Designing a minibinder against XerC

This site on XerC, a site-specific tyrosine recombinase from Burkholderiales, posed a problem of mixed chemistry: its helices presented hydrophobic side chains among threonines and many charged groups, mostly arginines. A binder had to cover the nonpolar surface without burying charges unpaired.

Target sequence: MKPTDLSLHVTNFLTRYLAGQRNLSPNTIKAYRDVFTLVLRFGRDGRGIAVERLSLAYIDVAFVEAFLDHLAQERKCSIRTLNQRLAVLHAFFRYVQSEVPERMLQCQKIMRCRCGATSRCRWPTCPRTS

Starting binder, 86 residues: EEEEEEEIEVKKIEKLLEELLDDLKDEKIMGKDSKEDLLLFFHFIFLYFQTIAKEIAKENEKEYKKIIKIFKKIEKKLNKILKKKQ

Backbone model:
């Protein structure tokens, strides 16, 4: 069975890039790793994609937005936690952009994702604030 | 030069997998959901590691035997952790 390109890039991100080039602490890398454990579970349970088939192509803006919504609604993550986890995904896709130029548009769109309540309110567009 | 880069990469992946195994052993930290998440991630990385091993095996049987020992060690540790939790 062949691994997906996602597994290749996640592994190299955590080992070659974060540990090797950035020299981040083991605890910081562990925090980054833990975001990917949640992504994999969401892909399997929320999108019906086994980890053996979860390729980079599946991780588009719609996937990321649904993942963040899952964290907010089902795992009850605070906005602060959501932003921390989104920052990990931004760092990963910034790395992927440099490694896989053909995915540049996908990566750029994901790096523009913002964490507000389910991406509805980047600014106070809710009735309360105006 | 290429062999040294491959050995360094294998060692880094082995270290990543060993750290996952250490976390899986830590009962104080593990909620049920967190353990399942770590096992899923372990499987995800292990598939990639197997691919690297197969590529190395095409060129160097001695290195292949070393990598197989690493696989057996890692699998044995995982199975021990899974049996202890039952």
């Amino acid at each position: 069975m062949k691994p997906t390109d996602l597994s290749l890039h996640v592994t190299n991100f955590l080992t070659r890039y974060l540990a090797g080039q950035r020299n981040l602490s083991p605890n910081t890398i562990k925090a980054y790793r833990d975001v990917f454990t949640l992504v994999l579970r969401f892909g399997r349970d929320g999108r019906g994609i086994a980890v053996e088939r979860l390729s980079l192509a599946y991780i588009d803006v719609a996937f990321v937005e649904a993942f963040l919504d899952h964290l907010a609604q089902e795992r009850k993550c605070s906005i602060r936690t959501l932003n921390q986890r989104l920052a990990v995904l931004h760092a990963f896709f910034r790395y992927v952009q440099s490694e896989v130029p053909e995915r540049m548009l996908q990566c750029q769109k994901i790096m523009r994702c913002r964490c507000g309540a389910t991406s509805r309110c980047r600014w106070p567009t809710c009735p309360r604030t105006s | 030069e290429e062999e040294e880069e491959e050995e360094i990469e294998v060692k880094k992946i082995e270290k990543l997998l060993e750290e996952l195994l250490d976390d899986l052993k830590d009962e104080k930290i593990m909620g049920k959901d967190s353990k399942e998440d770590l096992l899923l991630f372990f499987h995800f990385i292990f598939l990639y590691f197997q691919t690297i091993a197969k590529e190395i095996a095409k060129e160097n049987e001695k290195e292949y035997k070393k990598i197989i020992k690493i696989f057996k060690k890692i699998e044995k540790k995982l199975n021990k952790i899974l049996k202890k939790k039952q």

All structures and binding outcomes described here were computed, not measured. Each design was made from the template, meaning the best design up to that point, and every change was to the binder.

1. Glu9Asp + Asp23Glu was predicted to be tolerated, leaving binding about the same. In the binder's first helix, the shorter Asp9 lost the salt bridge to target Arg16, while Glu23 still paired with target Lys30 and Arg33. Binder Asp37 also lost its bridge to target Arg75. These losses carried no evident net cost, but the template stayed unchanged.

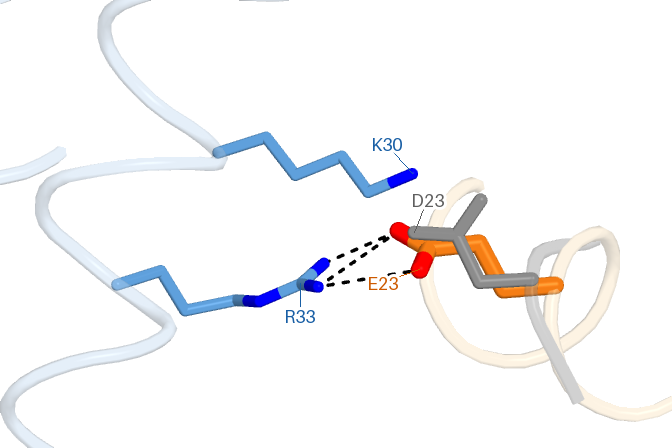
Asp23Glu, with the old side chain gray, the new one orange, and target Lys30 and Arg33 blue. These views use one predicted model apiece and draw its polar contacts as dashes; a bond that most other predictions lack is treated as absent in the text.

2. Glu9Asp + Asp23Tyr + Leu38Ile was predicted to bind far worse. Tyr23 lay against target Lys30 but could not replace the salt bridges to Lys30 and Arg33, and binder position 38 stayed marginal. Since Asp9 had been tolerated in design 1, losing the acid at 23 was the likeliest cause, though it was not isolated.

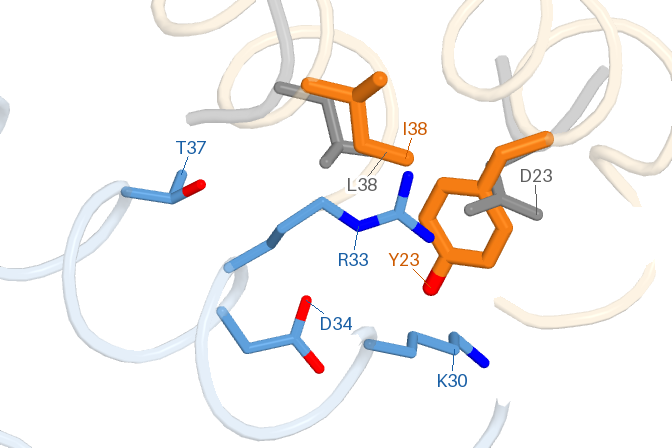
Asp23Tyr + Leu38Ile with target Lys30, Arg33, Asp34 and Thr37.

3. Ile45Leu + Tyr48Phe was computed to be unfavorable. In the second helix, Leu45 only grazed target Thr11, where isoleucine had rested against it. Phe48 kept the tyrosine's partners, target Pro3, Leu8 and Thr11, and added Ser7. Looser packing at 45 may have mattered, as may the lost hydrogen bond from binder His43 to target Glu52.

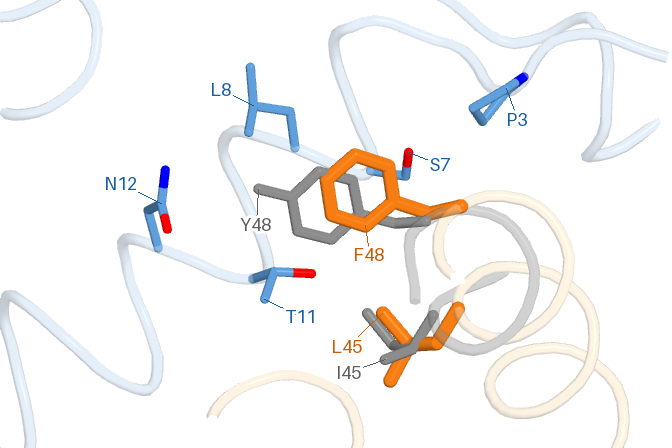
Ile45Leu + Tyr48Phe near target Pro3, Ser7, Leu8 and Thr11.

4. Leu38Trp was predicted to be damaging. Leucine had skirted target Arg33, Asp34 and Thr37, and the much larger indole merely brushed Thr37. Meanwhile, binder Lys12, Asp37 and His43 lost contacts with target Thr15, Arg75 and Glu52, respectively, suggesting that the bulk disturbed the fit.

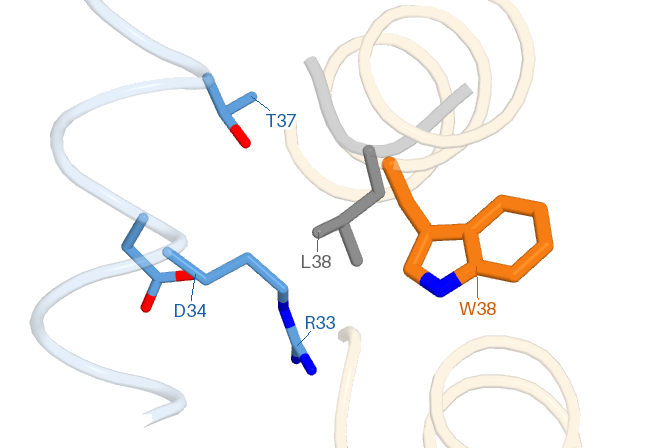
Leu38Trp beside target Arg33, Asp34 and Thr37.

5. Lys12Phe + His43Ala + Tyr48Glu was predicted to bind far worse. The old residues had touched target Thr15, Glu52 and the patch around Leu8, respectively. The new binder could not be placed reliably on the target, so there were no trustworthy contacts from which to apportion blame.

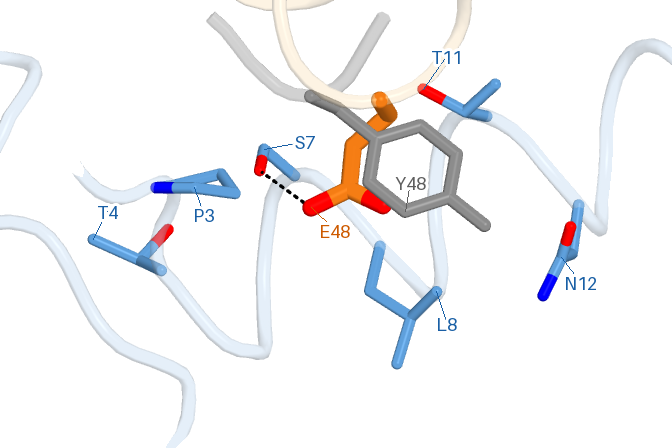
Tyr48Glu with target Pro3, Ser7, Leu8 and Thr11.

6. Ser34Arg + Thr51Asn was predicted to be advantageous and became the template. Serine had lacked a lasting partner, whereas Arg34 reached from the second helix to form a salt bridge with target Asp34, despite the nearby positive charge of target Arg33. Asn51 lay against target Pro3 as threonine had. The new ion pair was a plausible source of the gain, although neither change was tried alone.

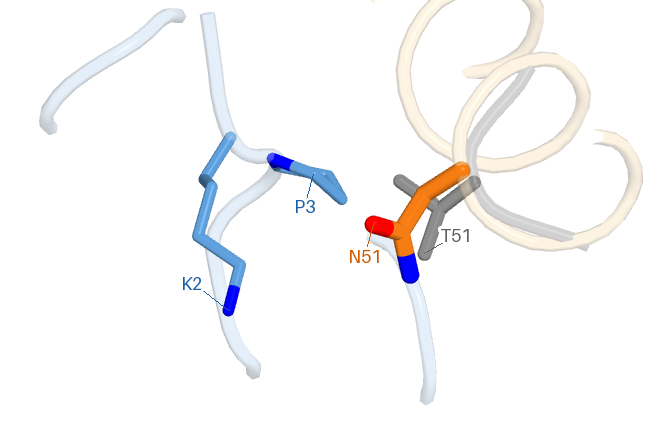
Thr51Asn beside target Lys2 and Pro3.

7. Phe44Leu was computed to be unfavorable. The ring had sat among target Leu6, Ser7, Val10 and Leu40. Leucine traded Leu6 for target Val51, and binder His43 lost its hydrogen bond to target Glu52. The smaller side chain probably filled this hydrophobic patch less well.

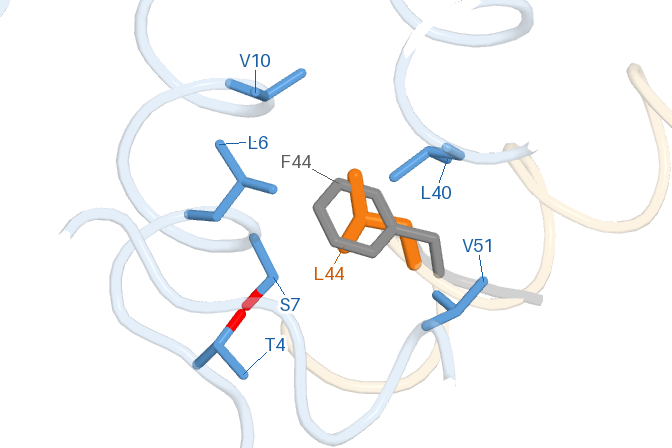
Phe44Leu among target Leu6, Ser7, Val10, Leu40 and Val51.

8. Asp23Arg + Arg34His was predicted to be severely damaging. Arg23 took over the pairing with target Asp34, which His34 gave up, but it abandoned target Lys30 and faced target Arg33 with a like charge. As in design 2, a large loss accompanied removal of the acid at 23, although the change at 34 could have contributed.

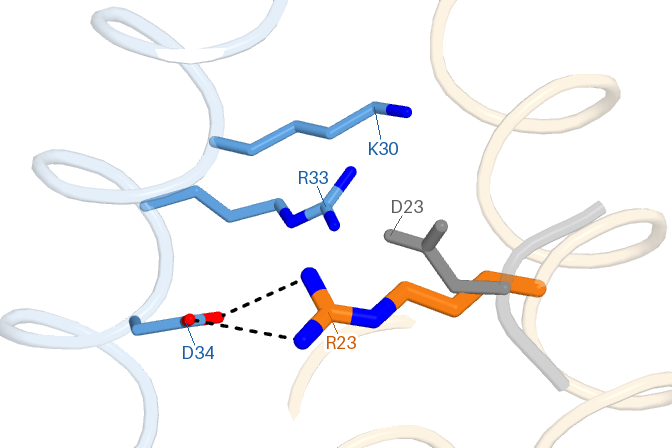
Asp23Arg with target Lys30, Arg33 and Asp34.

9. Lys12Arg was predicted to bind better and was carried forward. Both side chains rested on target Thr15, so the contacts did not explain the gain. The broader guanidinium group may have covered that surface more effectively.

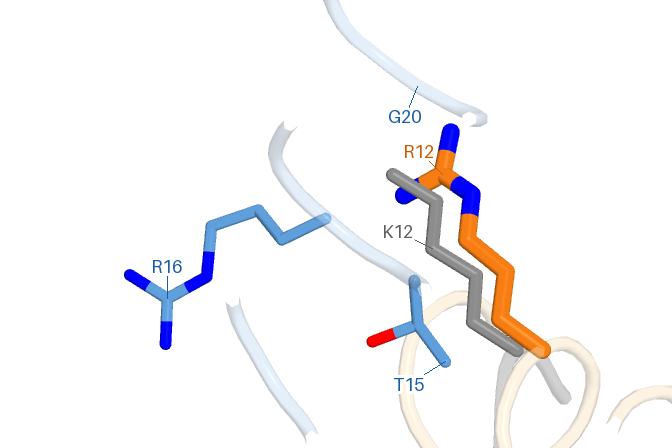
Lys12Arg near target Thr15, Arg16 and Gly20.

10. Leu24Ala + Asp33Glu + Tyr48Gln was computed to be favorable, and all three changes entered the template. The longer Glu33 kept the salt bridge and backbone hydrogen bond with target Arg41, lay against that residue and also paired with target Arg75. Gln48 held target Leu8 and Thr11 but released Ser7 and Pro3, the latter now met by binder Leu47. Position 24 had no lasting contact either way. The acid's extra reach was an attractive but unproven explanation.

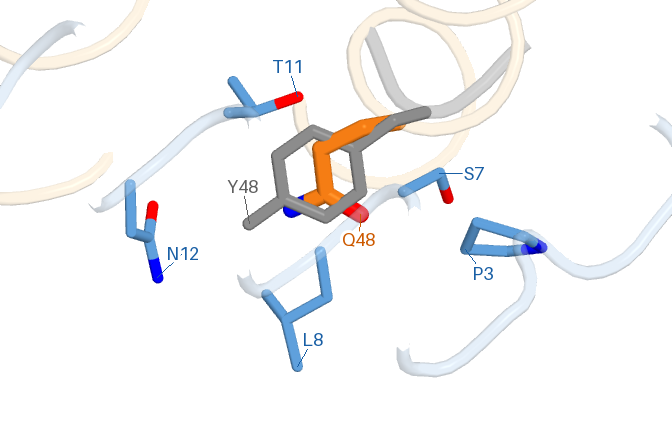
Tyr48Gln with target Pro3, Ser7, Leu8 and Thr11.

11. Glu19Met + Arg34Leu was predicted to bind far worse. Glu19 had only brushed target Arg33, while methionine settled against target Pro26, Ile29 and Lys30. Leu34, however, lost the salt bridge to target Asp34. The added packing apparently could not make up for removing the charged side chains.

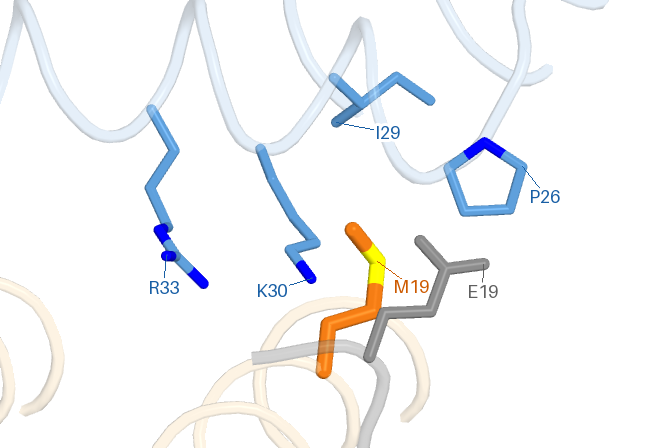
Glu19Met near target Pro26, Ile29, Lys30 and Arg33.

12. For Glu19Ile + His43Ala, the computed outcome was strongly unfavorable. Ile19 found target Pro26 and Lys30, but Ala43 could not hydrogen bond to target Glu52. A nonpolar residue at 19 had again accompanied a large loss, so an acid may have suited this basic neighborhood even with little direct contact. Both designs, though, also removed a polar interaction elsewhere.

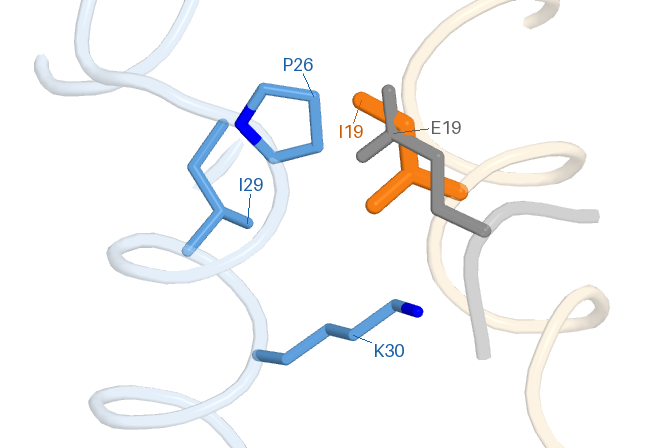
Glu19Ile beside target Pro26, Ile29 and Lys30.

13. Ile13Met + Leu38Arg + Lys66Ala was predicted to be very damaging. Met13 still touched target Thr11, Arg38 gained a salt bridge to target Asp34, and position 66 in the third helix remained out of contact. Binder Glu9 lost its hydrogen bond to target Thr15, and binder Leu47 left target Pro3. These mixed shifts did not readily explain so large a loss.

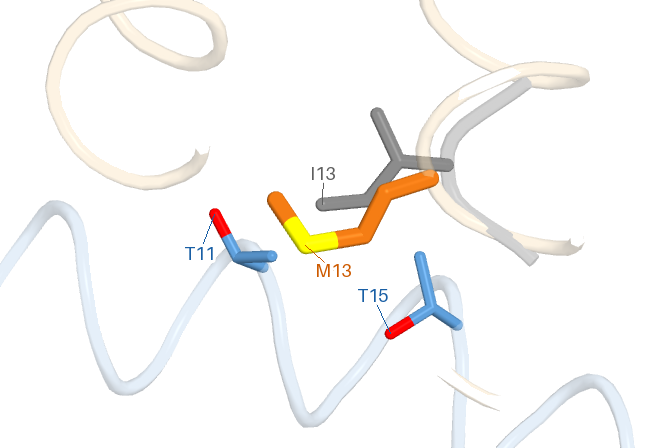
Ile13Met with target Thr11 and Thr15.

14. Phe44Leu, repeated on the newer template, was again predicted to bind worse. This time leucine kept all the ring's partners, adding target Val51 and a backbone hydrogen bond with target Ser7. Yet the bond from binder His43 to target Glu52 disappeared once more, suggesting that the ring helped seat this stretch of helix.

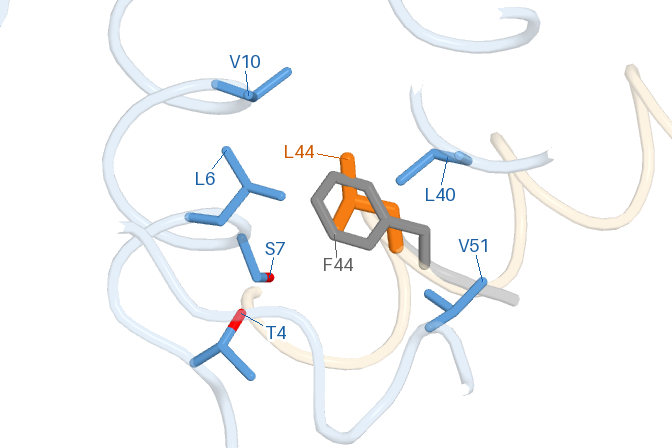
Phe44Leu with target Leu6, Ser7, Val10, Leu40 and Val51.

15. Ile13Met alone was computed to be unfavorable. Methionine lost the contact with target Thr11, binder Glu9 loosened its hold on target Thr15 and Arg16, and binder Leu20 left target Arg33. The compact, branched isoleucine seemed to position the first helix better, which may also account for part of the loss in design 13.

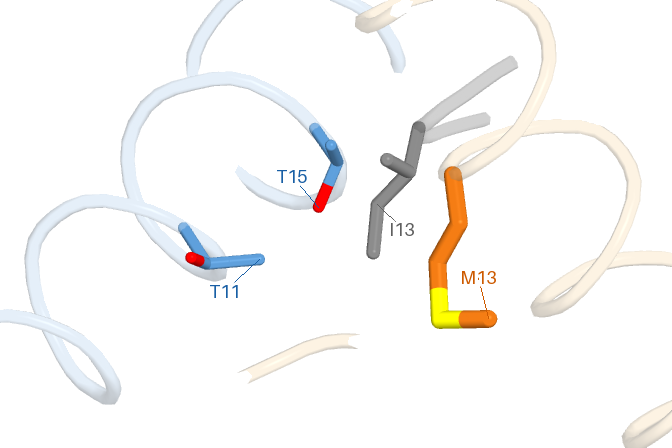
Ile13Met beside target Thr11 and Thr15.

16. Glu9Asp + Arg34Pro was predicted to be damaging. Asp9 kept the salt bridge to target Arg16 but no longer lay along it or hydrogen bonded to target Thr15. Pro34 gave up the pairing with target Asp34, and proline can also strain a helix. Given design 1, position 34 was the stronger suspect, although Glu9 had more to lose in this template.

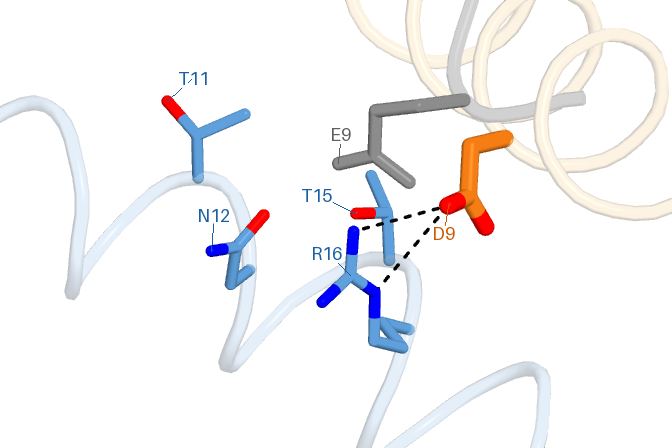
Glu9Asp near target Thr11, Asn12, Thr15 and Arg16.

Design 10 was the best overall, carrying Lys12Arg + Leu24Ala + Asp33Glu + Ser34Arg + Tyr48Gln + Thr51Asn. It was predicted to bind far better than the starting binder, with a confidently modelled interface.

Final sequence: EEEEEEEIEVKRIEKLLEELLDDAKDEKIMGKERKEDLLLFFHFIFLQFQNIAKEIAKENEKEYKKIIKIFKKIEKKLNKILKKKQ

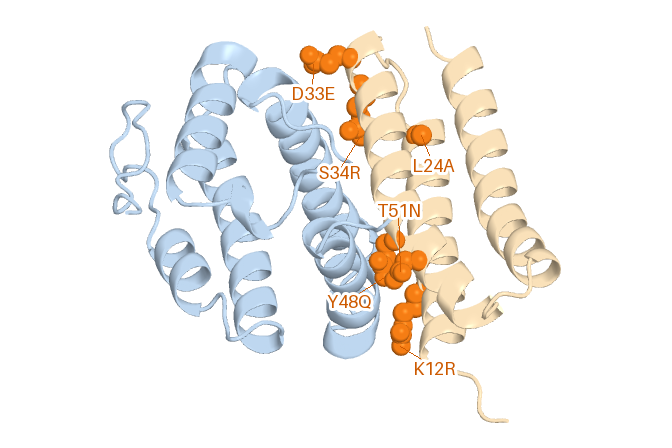
The final complex, with the target pale blue, the binder pale orange, and side chains that differ from the start as orange spheres.

The predictions favored a hydrophobic center bordered by matched charges. In the second helix, binder Phe41 lay against target Leu14, Arg33 and Thr37, and binder Phe44 was preferred over leucine against target Leu6, Val10 and Leu40. In the first, position 13 favored isoleucine over methionine at target Thr11, and position 12 favored arginine over lysine at target Thr15.

Around this center, mostly on the evidence of combined changes, the favored binder placed acids at 9, 23, 33 and 37 opposite target Arg16, Arg33, Arg41 and Arg75. It had arginine at 34 for target Asp34 and histidine at 43 for target Glu52, kept glutamate at 19, and accommodated neutral amides at 48 and 51. The predictions argued against tryptophan at 38, removing the acid at 23, and trading polar partners for extra nonpolar contact at the rim.